# A minibinder on the helical surface of cysteine dioxygenase

The surface of cysteine dioxygenase covered by this 90-residue minibinder is mostly helical. It offers a nonpolar patch of phenylalanine, valine and leucine side chains, interspersed with acidic residues, amides and a lysine.

Target sequence: MFKEIKNYDYRHTTEFDFKVLCELLANEQHGLAVEQIKVLAQEIESKNLYFDKGNYTRNIIRDNKDCWLGLLCWDKGAITRIHGHPEQSFIYILEGSLSCKSFDKDALTELKFREINNREFRYNKGIKGKMDNYIHQISATQKSISLHYYSDNPMKGEIFDI

Starting binder sequence: MRELEEKLARDFAKVDPYVRRYAEFMARALIRSIYLFKADMSEEESYQLLKIVLRAYGFDLKDFSEETLREILKALREVVKEYWARKAAQ

Predicted starting complex, target first:
Amino acid sequence: MFKEIKNYDYRHTTEFDFKVLCELLANEQHGLAVEQIKVLAQEIESKNLYFDKGNYTRNIIRDNKDCWLGLLCWDKGAITRIHGHPEQSFIYILEGSLSCKSFDKDALTELKFREINNREFRYNKGIKGKMDNYIHQISATQKSISLHYYSDNPMKGEIFDI
Amino acid sequence: MRELEEKLARDFAKVDPYVRRYAEFMARALIRSIYLFKADMSEEESYQLLKIVLRAYGFDLKDFSEETLREILKALREVVKEYWARKAAQ
Repeated sequence: MFKEIKNYDYRHTTEFDFKVLCELLANEQHGLAVEQIKVLAQEIESKNLYFDKGNYTRNIIRDNKDCWLGLLCWDKGAITRIHGHPEQSFIYILEGSLSCKSFDKDALTELKFREINNREFRYNKGIKGKMDNYIHQISATQKSISLHYYSDNPMKGEIFDI
Repeated sequence: MRELEEKLARDFAKVDPYVRRYAEFMARALIRSIYLFKADMSEEESYQLLKIVLRAYGFDLKDFSEETLREILKALREVVKEYWARKAAQ
């Protein structure tokens, strides 16, 4: 049985920079987005991020109709449900690493396993209006921090392992 | 960076009456994002990035002709060139 995922508001002074980041990601300018993330990461203070033992948290930076942006904080052993996503999904690893298993939509058989290591990103683009794009399960074998962008609220993503 | 922001605002004030009204705000927005305008970035890449930054800061791109945006870009690229020249001298 999966634990409740806690959401927190991330306090920041760089609201305009995050607006630019969302626009870059929405327009698939990943190289420039990564450059901006490197600059913004120097201003992210880990003491303002919430960790939950054995689980992950969402520290939400921006949540409006066309941009969800957040910092996910992963304790060792944290694991997500098998879930889908809105049209655009972008994950950048600020610290640590994440293991990602992708799944076939119909049979829920594992298609691919990969590590996303420190300072790497993963981008997926699916079908607008659907919430079952790029079905995966993410886990952390070490304490990790990742930046997530979605073109819509990721909590609307379809759940498959119930 | 204040000197470059002030130069950019002055150049923006000469573009047209609408840009002049927002010249200081526009200059501040672009200076905050200036490191994204890479030294080896083409004019067309810079044009697309200019539009992204302006949109992120709340400007409606329909309020600008392409000619106006290209004039804004021209002023911006002079300041971008100076920005990177200063970084190289460090």

All structures here are predicted, and every change in binding is a model's assessment of them rather than a measurement.

At the start, the binder's helix 2 sets Y35 and L36 against target Q36. In the following loop, binder K38 pairs with target E35, and binder M41 meets target L32. From helix 3, binder L49, I52, R55, A56 and Y57 cover a stretch running from target F16 to L32. Each step edits the reference, meaning the best design so far, and is compared with it.

## The binder's contact helices

Problem 1. Does Y35->M/I52->Y compromise recognition of the target?

Solution. Yes, predicted recognition is badly compromised. Binder Y52 keeps isoleucine's partners and adds a hydrogen bond to target Q29, while binder position 35 trades target Q36 for F16. The binder shifts, however, pulling its L49 off target L32 and its Y57 off target F16 and V20. That lost nonpolar contact may outweigh the new bond, though neither edit can be blamed alone.

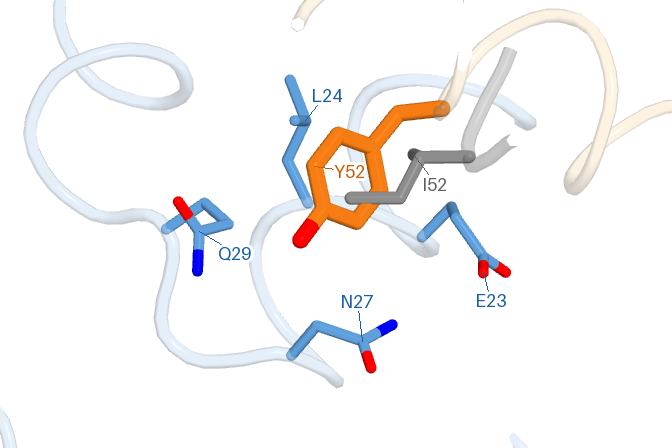
I52->Y beside target E23, L24, N27 and Q29, with the old side chain gray, the new one orange and target residues blue. These views use one predicted model apiece and draw its polar contacts as dashes; the description keeps to bonds found in a majority of the models.

Problem 2. Does binding survive Q48->K intact?

Solution. Yes, modelled binding is about the same. The glutamine on helix 3 has no lasting partner, and lysine only grazes target Q29, so the added charge seems to find little to do. The start remains the reference.

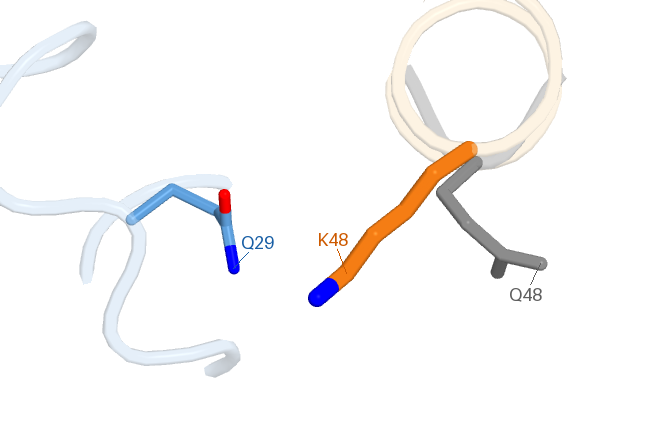
Q48->K with target Q29.

Problem 3. Is A56->K/Y57->I a gain-of-affinity pair?

Solution. No, it sharply reduces predicted affinity. In the reference, binder A56 nestles against target K19, V20 and E23, and binder Y57 covers target F16 and V20. The variant cannot be placed reliably. Lysine may crowd the alanine's site, and isoleucine may lack the ring's reach, but this step cannot separate the two.

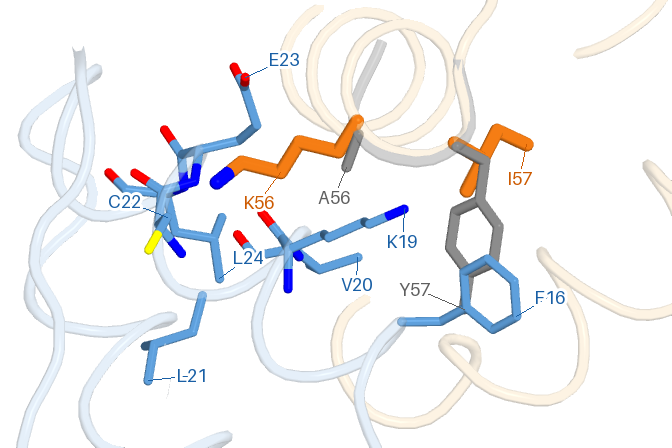
A56->K/Y57->I laid onto the reference pose, near target F16, K19, V20 and E23.

Problem 4. Is A56->E likely to be harmful to binding?

Solution. Yes, it is predicted to be very harmful, and no dependable bound arrangement emerges. Glutamate could in principle pair with target K19, but it also brings bulk toward target V20 and a like charge toward target E23. The space probably suits alanine's methyl group better.

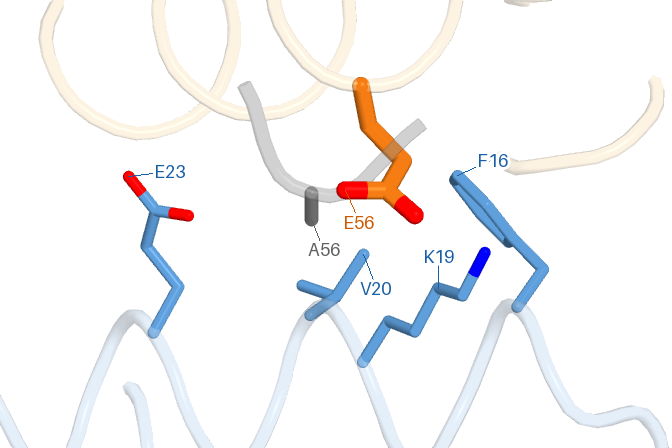
A56->E among target F16, K19, V20 and E23.

## Around target Q36 and the nonpolar patch

Problem 5. Is Y35->H/Q48->K something we would regret ordering?

Solution. No, predicted binding improves greatly, and both edits enter the new reference. Tyrosine rests against target Q36 and V39, whereas the smaller histidine keeps the valine contact and hydrogen-bonds to the glutamine. Binder K48 has no stable partner and is neutral alone in step 2, so the gain probably comes from histidine, whose ring nitrogens suit a neighboring amide.

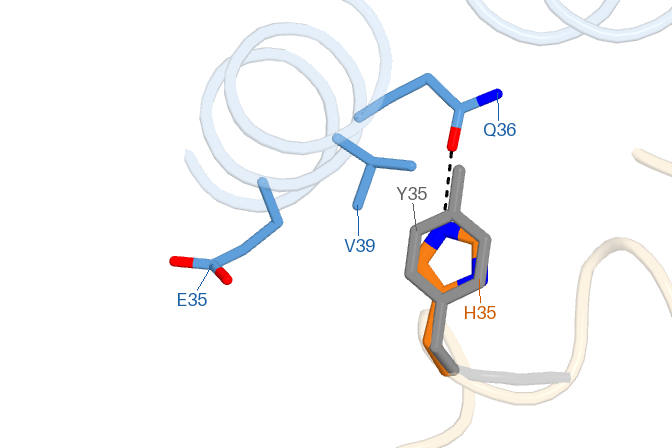
Y35->H beside target E35, Q36 and V39.

Problem 6. Does H35->Y/L36->F compromise recognition?

Solution. Yes, computed recognition falls steeply. Binder F36 spreads beyond target Q36 to V20, L24 and L32, but the restored tyrosine loses histidine's hydrogen bond and only brushes target D17, Q36 and V39. Undoing the histidine edit could explain the fall, which leaves phenylalanine's own effect unknown.

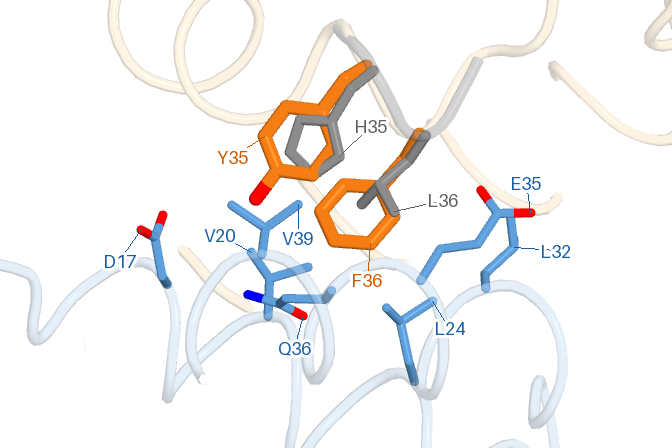
H35->Y/L36->F with target D17, V20, L24, L32, Q36 and V39.

Problem 7. Does binding come through A56->Q intact?

Solution. No, it weakens greatly in the model, which finds no convincing placement. Glutamine is uncharged yet fares poorly, as glutamate does. Size therefore looks like the shared difficulty where alanine fits against target K19, V20 and E23.

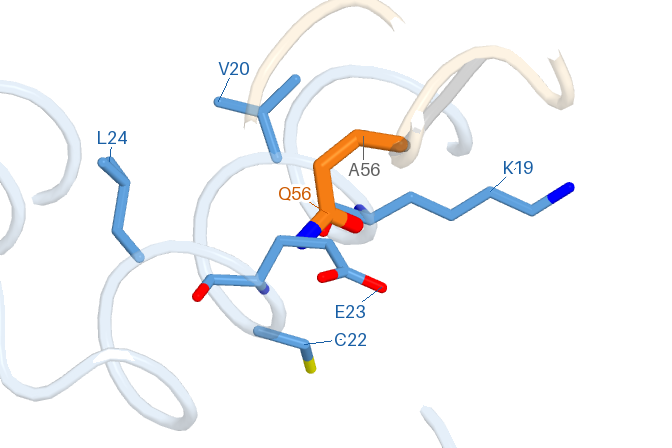
A56->Q laid onto the reference pose, near target K19, V20, E23 and L24.

Problem 8. Does L36->H/Y57->I bring a gain in affinity?

Solution. No, expected affinity drops sharply, and the binder's position becomes uncertain. A polar ring replaces the leucine beside target Q36, and the aromatic cover over target F16 and V20 is removed. Either could hurt; as in step 3, the isoleucine is not tested alone.

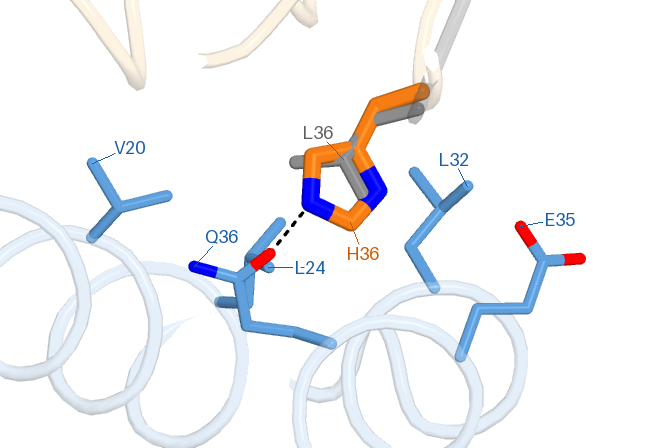
L36->H amid target V20, L24, L32, E35 and Q36.

Problem 9. Is R32->K/L49->Y likely to harm binding?

Solution. Yes, the predicted harm is large. In the reference, binder R32 on helix 2 forms a salt bridge with target D17, and binder L49 touches target L32. Lysine has less reach and tyrosine needs more room, but without a trustworthy structure for the variant, either explanation is conjecture.

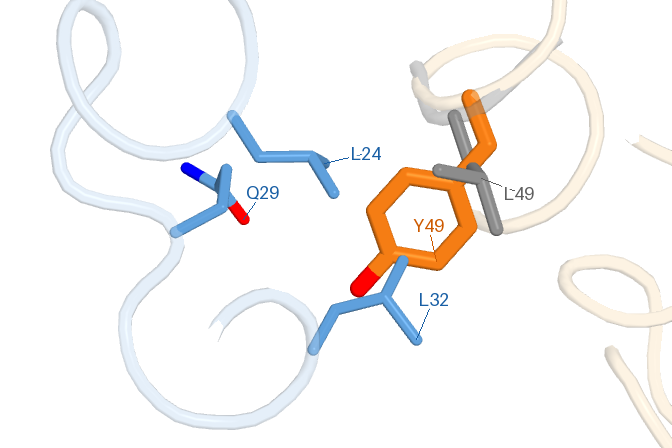
L49->Y near target L24, Q29 and L32.

Problem 10. Would we regret ordering L36->N?

Solution. Probably, since computed binding gets much worse. Asparagine hydrogen-bonds to target Q36, but binder H35 loses its own bond there, and binder Y57 leaves target F16 and V20 for D17. New contacts, including a bond from binder R32 to the backbone of target E15, apparently cannot compensate.

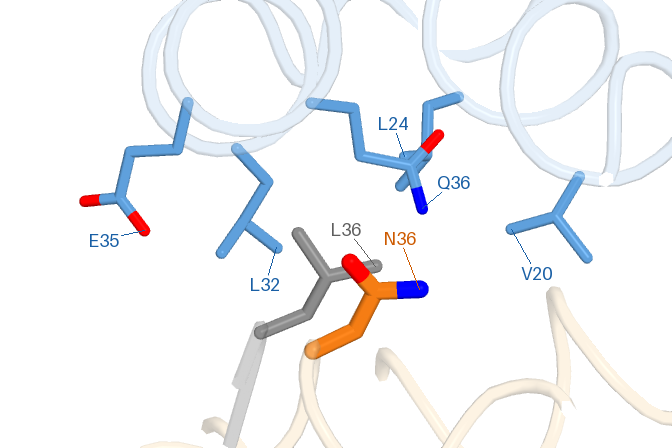
L36->N with target V20, L24, L32, E35 and Q36.

Problem 11. Does L36->Q compromise recognition of the target?

Solution. Yes, severely, according to the prediction. The new glutamine hydrogen-bonds to target Q36, including through backbone, and binder S33 bonds to target D17. Meanwhile binder H35 loses its hydrogen bond, binder R32 its salt bridge and binder L49 its contact with target L32. Both amides tried here seem to gain polar contacts at the expense of a better arrangement.

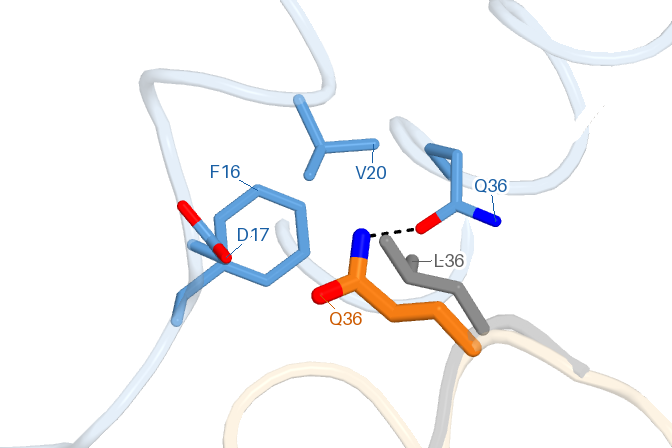
L36->Q with target F16, D17, V20 and Q36, the old binder laid onto the new pose.

## Helix 3 and the acidic residues of the target

Problem 12. Does binding survive A56->Y/Y57->R intact?

Solution. No, predicted binding is far weaker. Binder Y56 hydrogen-bonds to target E23 and both new residues touch target F16, but neither covers target V20. The binder shifts, its H35 switches from target Q36 to D17, and its R32 salt bridge and L49 contact disappear. Crowding at position 56 would fit, although the arginine may contribute.

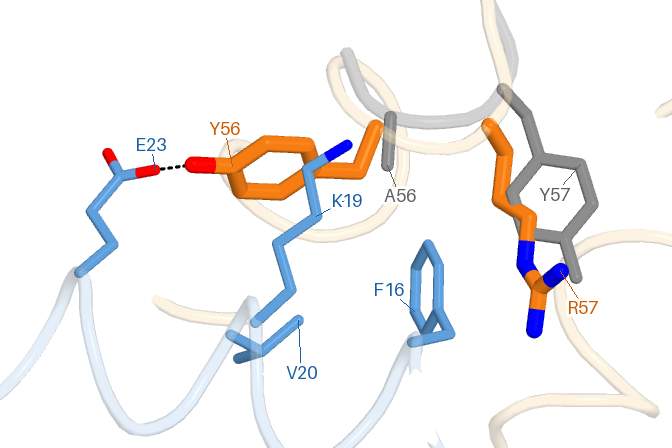
A56->Y/Y57->R with target F16, K19, V20 and E23, the old binder laid onto the new pose.

Problem 13. Is R32->S/K38->R a gain-of-affinity pair?

Solution. No, modelled affinity is much lower. The short, neutral serine scarcely reaches target D17, and arginine, despite its charge, does not keep lysine's pairing with target E35. Binder I52 also leaves target N27. The lost salt bridges are a plausible cause, with each edit's share unresolved.

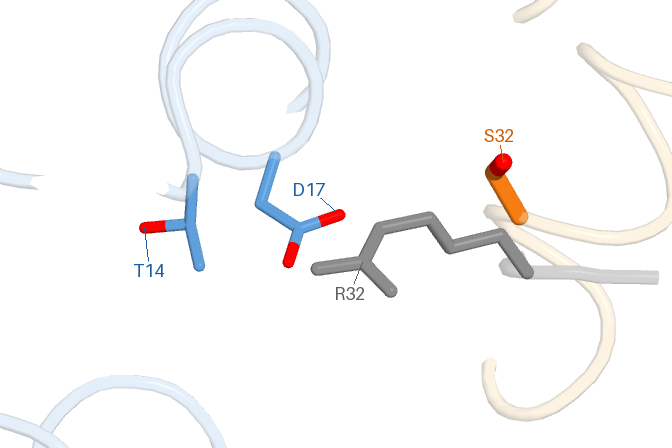
R32->S beside target T14 and D17.

Problem 14. Is R55->K likely to be harmful to binding?

Solution. No, it is predicted to be beneficial, and the variant becomes the reference. Both side chains lie against target E23 from helix 3 and form a salt bridge with it, as suits a positive charge beside an acid. The contacts do not explain lysine's advantage.

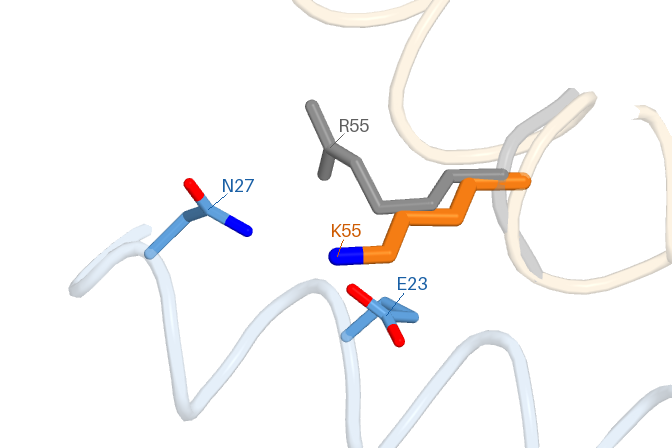
R55->K beside target E23 and N27.

Problem 15. Is K51->Q an order we would regret?

Solution. Not really; expected binding is essentially unchanged, and the reference stays. Neither side chain engages the target steadily from this helix 3 position. A salt bridge between binder R32 and target E43 disappears at no evident cost.

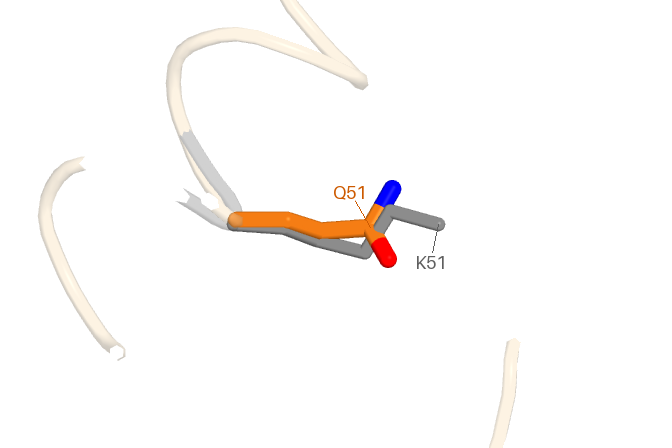
K51->Q, with no target residue close enough to draw.

## The binder's loops and helix 2

Problem 16. Does A39->L/F59->Y compromise recognition?

Solution. Yes, predicted recognition declines. Neither loop position holds a target contact before or after, so the effect is presumably indirect. Binder H35 loses target V39, binder L36 loses target L24, and binder R32 loses target E43. Which edit is responsible remains open.

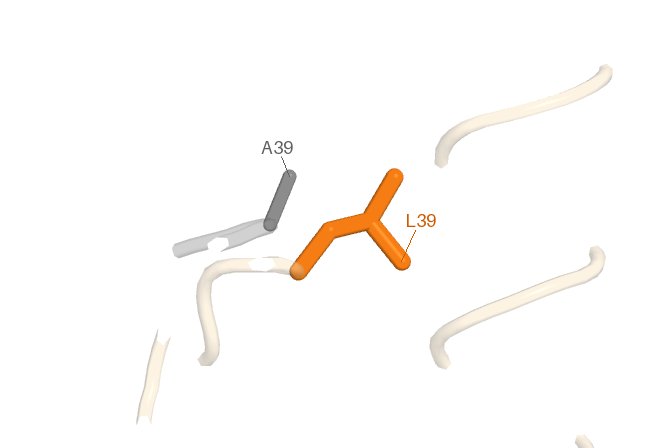
A39->L, with no target residue near enough to show.

Problem 17. Does binding come through L36->V intact?

Solution. No, computed binding weakens greatly. In this reference, leucine reaches target L24, L32 and Q36, while the shorter valine retains only the glutamine. Binder H35 also loses target V39, and new hydrogen bonds to target E15 and D17 apparently do not make up the difference. Nonpolar character seems insufficient without leucine's reach.

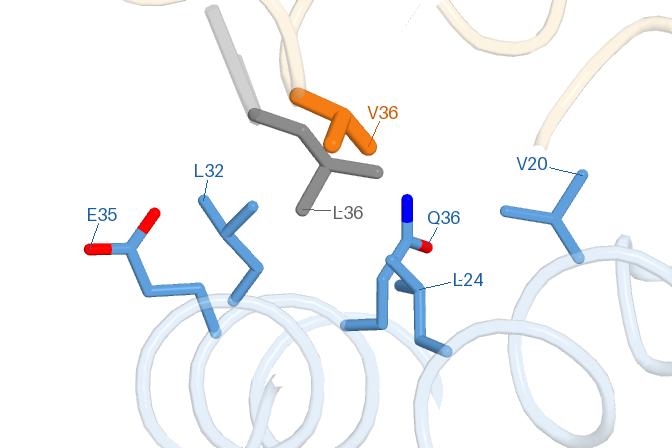
L36->V among target V20, L24, L32, E35 and Q36.

## The whole interface

The best design overall comes from step 14 and carries Y35->H/Q48->K/R55->K. Its predicted binding is far better than the start's, and its interface is modelled with confidence.

Final binder sequence: MRELEEKLARDFAKVDPYVRRYAEFMARALIRSIHLFKADMSEEESYKLLKIVLKAYGFDLKDFSEETLREILKALREVVKEYWARKAAQ

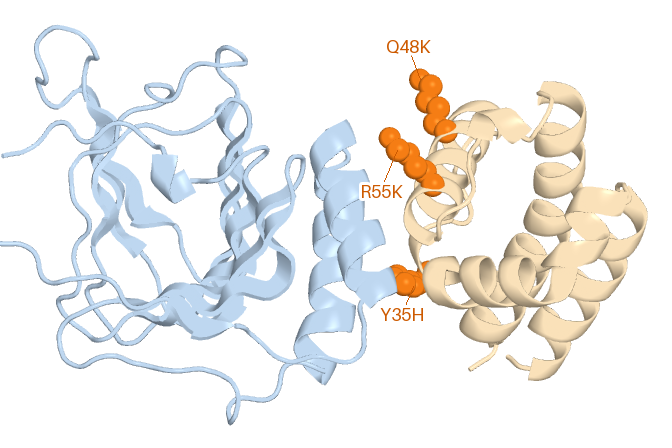
The final complex, target pale blue and binder pale orange, with the side chains from Y35->H/Q48->K/R55->K as orange spheres.

The predictions favor a histidine at binder position 35 to bond with target Q36, a leucine at 36 to reach target L24 and L32, and a small alanine at 56 against target K19, V20 and E23. Binder F25, M41, L49, I52 and Y57 complete the cover over the nonpolar patch, although none is tested alone.

They also favor positive side chains facing the target's acids: binder K55 at target E23 and, on evidence from paired edits, binder R32 at target D17 and binder K38 at target E35. The edits to avoid, by these predictions, are larger residues at binder position 56, amides or valine at binder position 36, and those that gain a hydrogen bond while uncovering the target's nonpolar surface.